Side-chain changes in a minibinder against an Altarchaeum DUF6398 protein

The target is a DUF6398 domain-containing protein from Altarchaeum.

Target sequence: MDAEKKNTKINEVRNFISDFAKENLTKEEEGICIRILEKLSRKKKIDITRTKSDIWAASVIWAFCRANFKSEEGITMDLVSSFFDVKKSTFGNKAGELCKMFKIDFFNPEYTSQKIQESNPLNDVVMTNEGFIVPKDMFSQSPTDNKKTTKKNKDENQKLLF

Starting binder sequence: SFNLSPELDMILRIKDIIEIYFYIYKDINKDFVIRFLLKFKKFVLEFSKKNPDFQKYMIEEIDEMLKELQ

Backbone model:
Amino acid sequence: MDAEKKNTKINEVRNFISDFAKENLTKEEEGICIRILEKLSRKKKIDITRTKSDIWAASVIWAFCRANFKSEEGITMDLVSSFFDVKKSTFGNKAGELCKMFKIDFFNPEYTSQKIQESNPLNDVVMTNEGFIVPKDMFSQSPTDNKKTTKKNKDENQKLLF
Amino acid sequence: SFNLSPELDMILRIKDIIEIYFYIYKDINKDFVIRFLLKFKKFVLEFSKKNPDFQKYMIEEIDEMLKELQ
């Protein structure tokens, strides 16, 4: 594979992603899209140079958008299609392939924004070996750390109930 | 049915997971199951606004589970 031709293509796609992100995404969200592009560029079975750069940019962006509920924020297939002048079916199909290939979905914290992770009811909790559901960060600390948090869970629970 | 957007389909998959935990743990750790359901309700209210019939269905299902615990 011609490394210079590949690098030129990757830079073109990155520039298209950045152009879209200036008006539509945060820096965090743009960074996630760039990470997807970087993973795509490392796939030996995929020749990134065989597809137009605007199609790849639309596909990467839409794969991110699906995982992050961006259509609820107004970033629809119509918006992406109009921005890049690419058919919805074209980038939709490629985005689906990217999602399957890299496991890009709501449950994967590698491809979801902080906003989505904080909103995910399943992302903040884990089940202990005893079957209790507890805050995830209690288990990401030292295994010997039995210290209580400074936060009072009862007050927050009562506020959240109703 | 089967033409749900990927986003709405994901909400249904989350509901399936929460229902499993509800049935297993409602008698073991009721307070934490309530916290799950309330956080999921907040998520549905925020992320299905453009689909009000779907949102209503999901909220009614969540509220039925909450009522059983209360």
């Amino acid at each position: 594979m011609d490394a210079e031709k590949k690098n030129t293509k990757i830079n073109e796609v990155r520039n298209f992603i950045s152009d879209f992100a200036k008006e539509n995404l945060t820096k965090e969200e743009e960074g996630i899209c760039i990470r997807i592009l970087e993973k795509l560029s490392r796939k030996k079975k995929i020749d990134i140079t065989r597809t137009k750069s605007d199609i790849w940019a639309a596909s990467v962006i839409w794969a991110f958008c699906r995982a992050n509920f961006k259509s609820e924020e107004g970033i629809t297939m119509d918006l992406v299609s109009s921005f890049f002048d690419v058919k919805k079916s074209t980038f939709g199909n490629k985005a689906g392939e990217l999602c399957k290939m890299f496991k890009i979905d709501f449950f994967n914290p590698e491809y979801t924004s902080q906003k989505i992770q904080e909103s995910n009811p399943l992302n903040d909790v884990v089940m202990t070996n005893e079957g209790f559901i507890v805050p995830k960060d209690m288990f990401s600390q030292s295994p010997t750390d039995n210290k209580k948090t400074t936060k009072k869970n009862k007050d927050e629970n009562q506020k959240l109930l109703f | 049915s089967f033409n749900l957007s990927p986003e709405l389909d994901m909400i249904l998959r989350i509901k399936d997971i929460i229902e499993i935990y509800f049935y297993i743990y409602k008698d073991i750790n009721k307070d934490f199951v309530i916290r799950f359901l309330l956080k999921f309700k907040k998520f549905v209210l925020e992320f299905s606004k453009k689909n009000p019939d779907f949102q209503k269905y999901m909220i009614e299902e969540i509220d039925e589970m909450l009522k059983e615990l209360q």

Everything said here about structure and binding comes from computed predictions, with nothing measured.

The first mutant carries E7->I in helix 1 of the binder, and it is expected to reduce affinity. In the starting design, E7 lies against target F69 and forms a hydrogen bond with target S71. Isoleucine offers a nonpolar surface but has no side-chain group for such a bond. The mutant cannot be placed on the target with confidence, so the loss of polarity is only a possible cause. The starting design remains the running best.

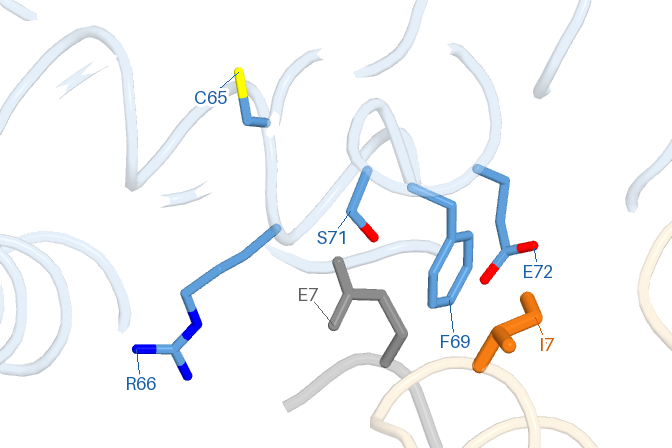
Binder mutation E7->I near target R66, F69 and S71, with the old side chain in gray, the new one in orange and target residues in blue. In every panel, a dashed line is a polar contact in that particular model; the text goes by what most predictions agree on, which may be fewer bonds.

At the same position, E7->F is also expected to hurt. Phenylalanine could in principle stack with target F69, but it too removes the charge and the hydrogen bond to target S71, and again no reliable complex emerges. Together, the two mutants suggest that an aromatic neighbor is not reason enough to make this position hydrophobic. E7 stays.

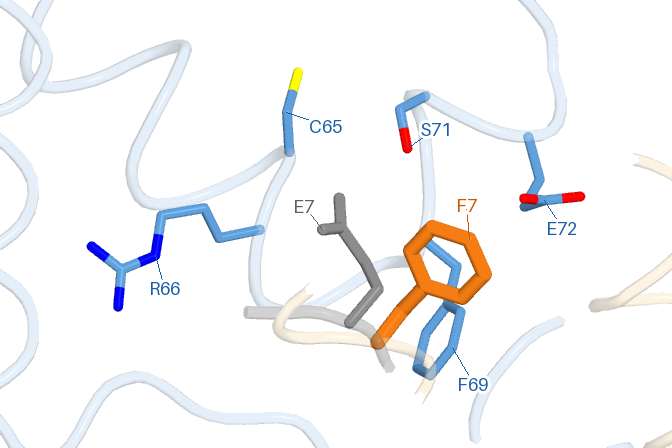
Binder mutation E7->F beside target R66, F69 and S71.

The next mutant combines P6->V in helix 1 with F43->Y in helix 2, and the pair is expected to reduce affinity sharply. Binder P6 only grazes target R66, whereas binder F43 sits among target F69, F106, S119 and P121. A hydroxyl could be costly in that largely nonpolar setting, and replacing proline could alter the beginning of helix 1. With both changed at once and the bound arrangement uncertain, neither can be singled out. Neither is kept.

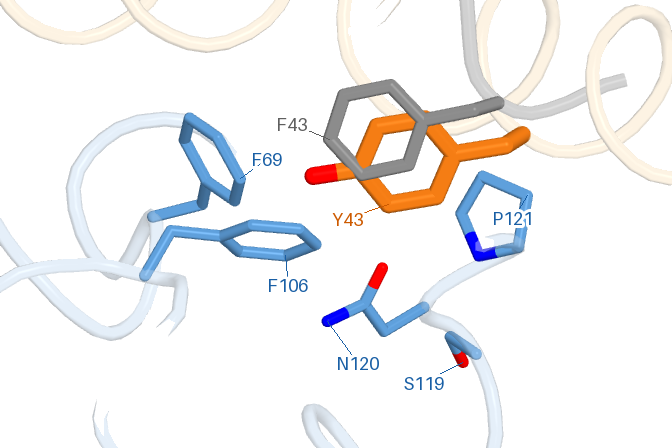
Binder mutation F43->Y among target F69, F106, S119 and P121.

K50->L, in the binder loop after helix 2, is expected to enhance affinity. The lysine rests against target E72 and hydrogen bonds to it through the binder backbone. Leucine preserves both interactions and also packs against target S71, which suggests that a compact nonpolar side chain serves here better than a flexible, charged one. Elsewhere, binder M10 gains contact with target D105 and binder R13 with target F107, while binder E7 loses its hydrogen bond to target S71. That bond therefore seems dispensable. This mutant becomes the running best.

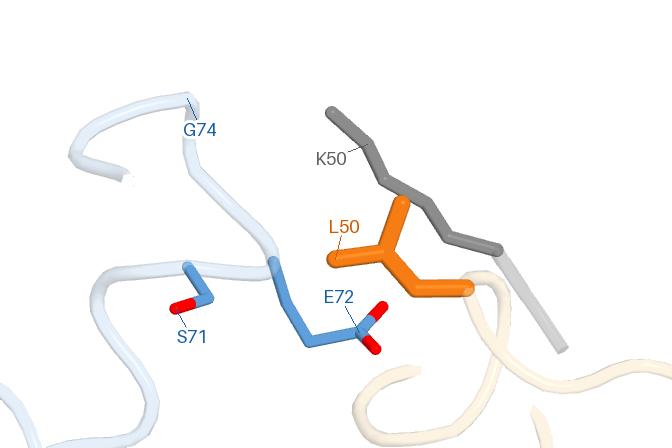
Binder mutation K50->L next to target S71, E72 and G74.

Made on top of L50, the helix 1 mutation I14->A is expected to help a great deal. Isoleucine touches target F106, F107 and L122, and alanine reaches only F107. Binder R13 and I17 also lose their contacts with target F107 and L122, respectively. In exchange, binder I11 meets target F106, binder K39 meets target S119, and binder E46 forms a salt bridge with target K115. One reading is that removing bulk lets the two helices settle more comfortably against the target. The design with A14 and L50 is now the running best.

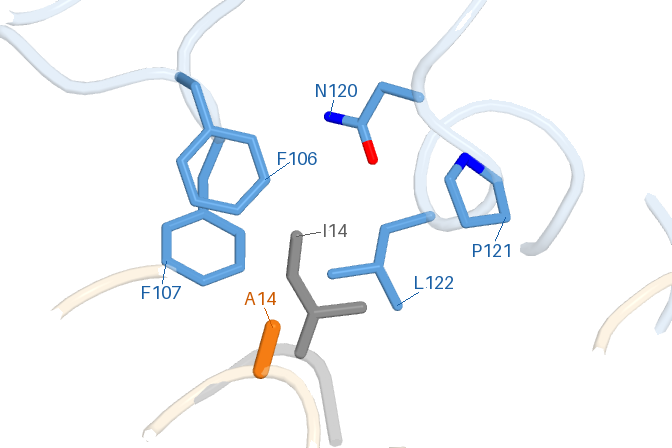
Binder mutation I14->A facing target F106, F107 and L122.

With I28->K, at the far end of helix 1, predicted affinity is essentially unchanged. Neither side chain has a lasting contact with the target. Some packing shifts elsewhere: binder M10, R13 and I17 gain contacts with target F69, F107 and L122, respectively, while binder I11 leaves target F106 and binder F43 leaves target N120 and P121. These shifts bring no apparent net benefit, and I28 is retained.

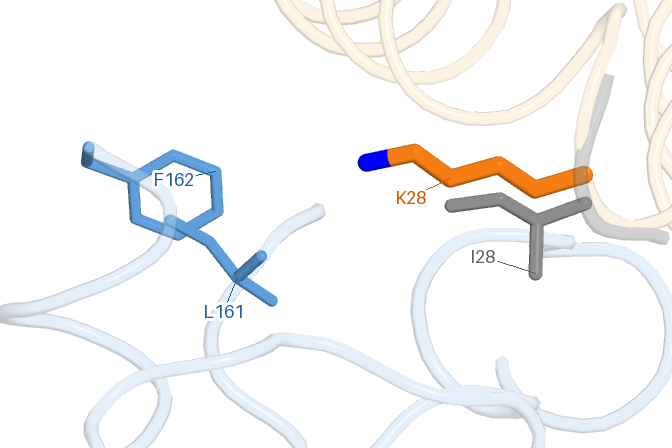
Binder mutation I28->K with target L161 and F162.

A large reduction in affinity is expected from F47->N in helix 2. The phenylalanine ring lies against target F69, K115, I116 and S119, spanning two segments of the target chain. The smaller, polar asparagine merely brushes target E72. The contact of binder I11 with target F106 disappears as well, as does the salt bridge from binder E46 to target K115. The likely cost is a hydrophobic patch left uncovered, and the mutation is dropped.

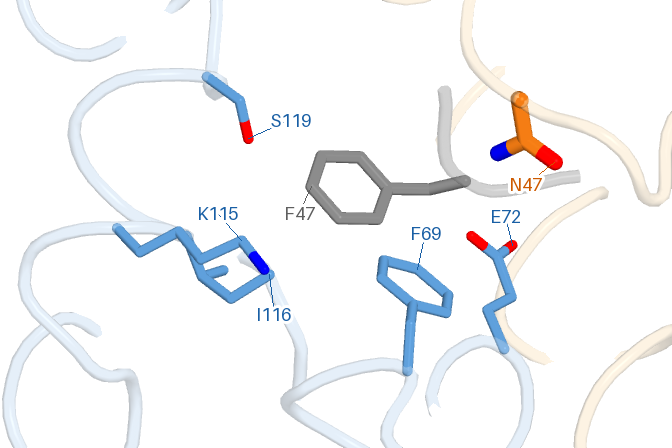
Binder mutation F47->N with target F69, E72, K115, I116 and S119.

A14->F puts a large side chain in the middle of helix 1 and is expected to hurt. The ring keeps alanine's contact with target F107 and adds target L122 and F162. Both isoleucine and phenylalanine thus touch more of the target than alanine does, yet fare worse. A plausible inference is that a small residue here suits the fit of the interface as a whole. The running best keeps A14.

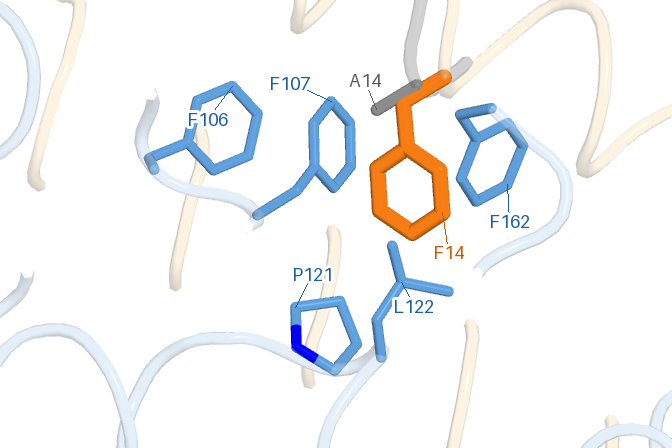
Binder mutation A14->F near target F107, L122 and F162.

Farther along helix 1, Y25->H is expected to reduce affinity. Tyrosine packs against target I133 and hydrogen bonds to its backbone, and histidine does the same. The contacts do not explain the difference, although histidine's smaller, more polar ring may be a poorer packing partner. Y25 stays.

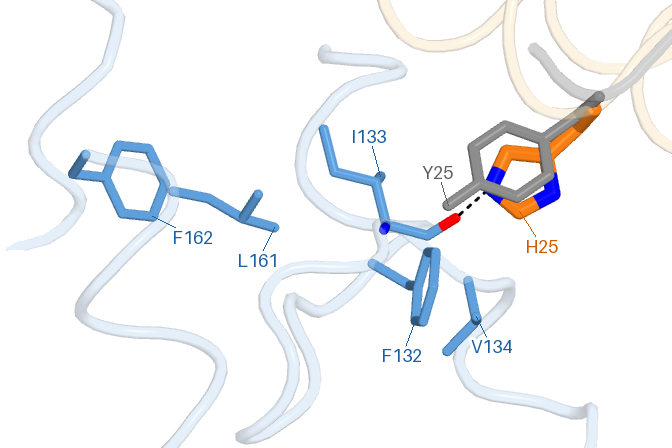
Binder mutation Y25->H beside target F132, I133 and V134.

The helix 3 mutation E61->S is expected to leave affinity about where it is. Neither glutamate nor serine makes a consistent contact with the target, so a neutral result is reasonable for this exchange of polar residues. The running best is unchanged.

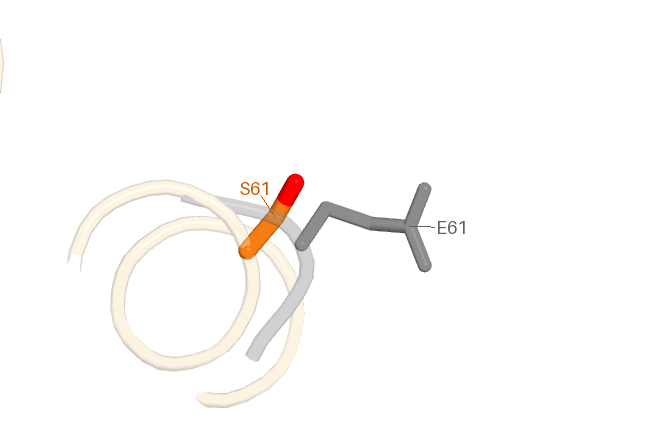
Binder mutation E61->S, with no target residue near enough to be drawn.

Back at position 25, Y25->D is expected to hurt. Aspartate touches target F132 but gives up both the packing against target I133 and the hydrogen bond to its backbone. Binder Y21 gains contact with target M127, while the salt bridge between binder E46 and target K115 is lost. Taken with the histidine mutant, this suggests that the position prefers a large ring to a smaller, more polar group. Tyrosine is again retained.

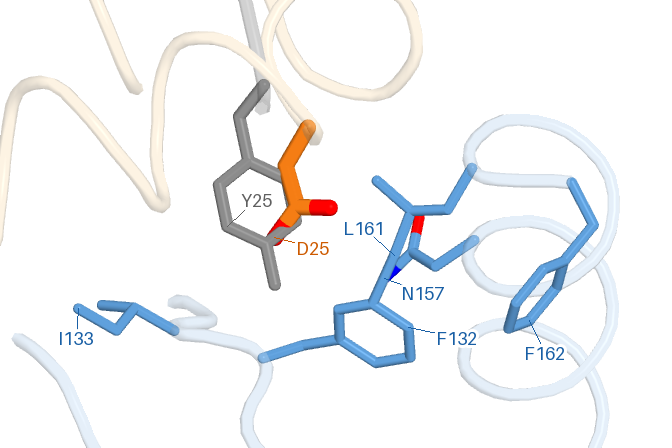
Binder mutation Y25->D near target F132 and I133.

L50->K restores the original loop residue and is expected to reduce affinity. Lysine keeps the packing and backbone hydrogen bond with target E72, but it hydrogen bonds to the backbone of target S71 where leucine packs against that residue. The contact shifts elsewhere match those of the neutral I28->K mutant, so the cause is probably local. Both directions of this exchange favor leucine, which stays in the running best.

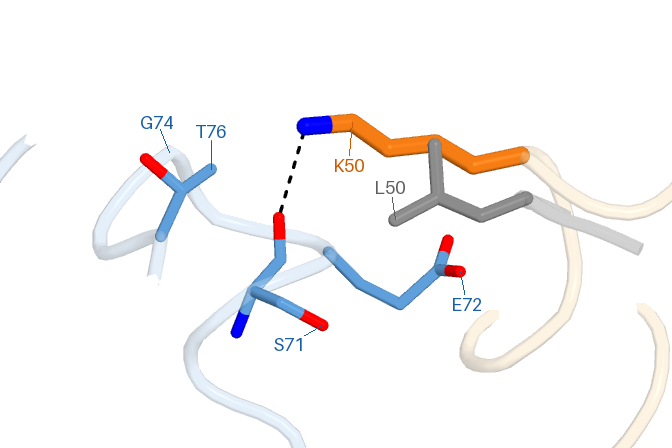
Binder mutation L50->K next to target S71, E72, G74 and T76.

In helix 2, K39->L is expected to hurt severely. This lysine uses its whole length: it lies along target S119 and P121, donates a hydrogen bond to the backbone of target E118 and forms a salt bridge with target D124. Leucine can make neither polar interaction and scarcely reaches P121. Packing also rearranges around binder M10, and binder F32 loses target V125. The same substitution that is favored at position 50 is costly here, probably because this amino group has well-placed partners. K39 is kept.

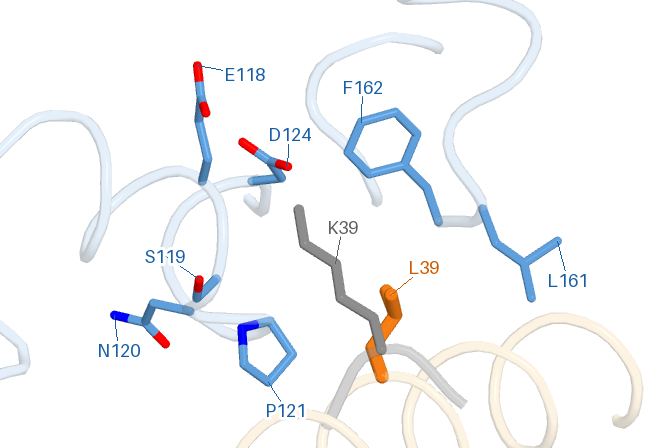
Binder mutation K39->L with target E118, S119, P121 and D124.

For F47->T, the expectation is a steep reduction in affinity. Threonine is short, branched and partly polar, and it seems unlikely to cover target F69, K115, I116 and S119 as the ring does. The mutant has no dependable placement on the target, so its new contacts cannot be described. The outcome agrees with that for asparagine, and the running best stands.

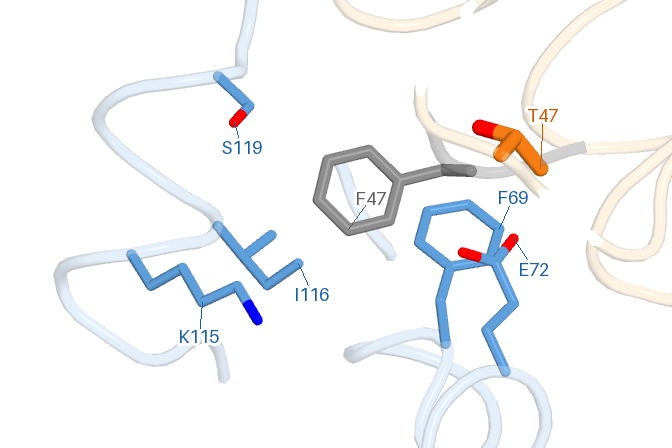
Binder mutation F47->T among target F69, K115, I116 and S119.

Two helix 2 mutations, F36->L and F47->Y, are together expected to enhance affinity. Binder F36 contacts target P121, L122 and V125, of which leucine keeps only P121. Tyrosine at 47 holds on to target F69 and I116 but no longer packs against K115 or S119. Meanwhile binder M10, R13 and I17 gain target F69, F107 and L122, respectively. Binder I11 loses target F106, binder F43 loses target N120, and binder E46 loses its salt bridge.

Unlike asparagine and threonine, tyrosine preserves an aromatic ring at position 47, which may be why it is accommodated. The contacts give no clear reason for the gain, however, and neither mutation is tested alone, so the credit belongs to the pair. Both enter the running best.

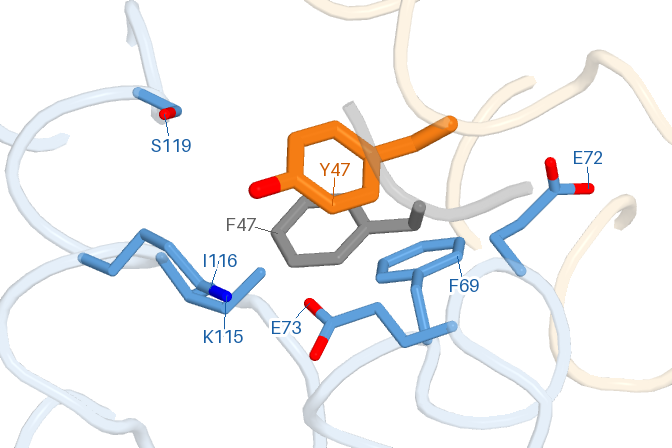
Binder mutation F47->Y with target F69, E72, K115 and I116.

Pairing I20->L with Y25->W in helix 1 is expected to make little difference to affinity. Position 20 has no persistent target contact with either side chain. In the running best, Y25 now only skims target F132, whereas tryptophan hydrogen bonds to the backbone of target I133 and lies against target V134 and M138. Binder Y21 also gains target V134 and P135. The added contacts yield no clear advantage for the pair, and neither mutation is carried forward.

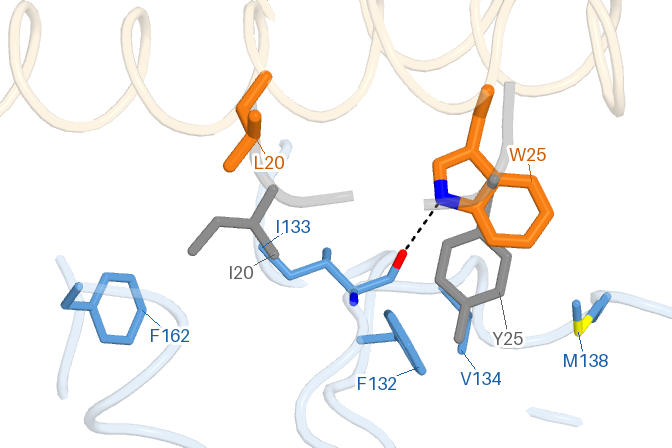
Binder mutations Y25->W and I20->L with target F132, I133, V134 and M138.

The best design overall carries I14->A, F36->L, F47->Y and K50->L, which together are expected to enhance affinity greatly over the starting design. Its interface is predicted with confidence.

Final binder sequence: SFNLSPELDMILRAKDIIEIYFYIYKDINKDFVIRLLLKFKKFVLEYSKLNPDFQKYMIEEIDEMLKELQ

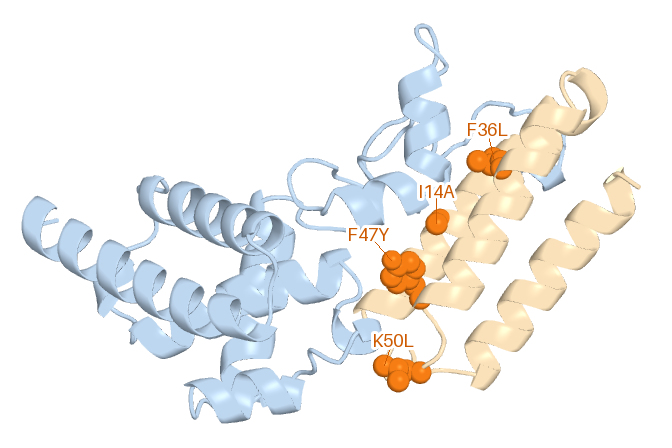
The whole final complex, with the target in pale blue, the binder in pale orange and the side chains that differ from the start as orange spheres.

Against this target, the predictions favor a mostly nonpolar face built from two helices. Binder M10, I11, F43 and Y47 gather around target F69, with M10 also reaching F106 and F107, F43 reaching F106, and Y47 reaching I116. Binder I17, I18, Y21, F32, L36 and F40 cover the stretch formed by target P121, L122 and V125. Within this face, the preferred choices are a small residue at 14, opposite target F107, and an aromatic ring at 47, with tyrosine favored in combination with leucine at 36. Lysine at 39 supplies a polar anchor to target E118 and D124, and leucine at 50 packs against target S71 and E72 while the loop backbone hydrogen bonds to E72.

The predictions disfavor small polar residues at binder position 47, leucine in place of K39, bulky side chains at 14, hydrophobic replacements for E7, and histidine or aspartate at 25. They also favor keeping P6 and F43 over changing them together to valine and tyrosine. Extra contacts alone are a poor guide to predicted affinity here, so each side chain is best judged by how well it lets the rest of the interface fit.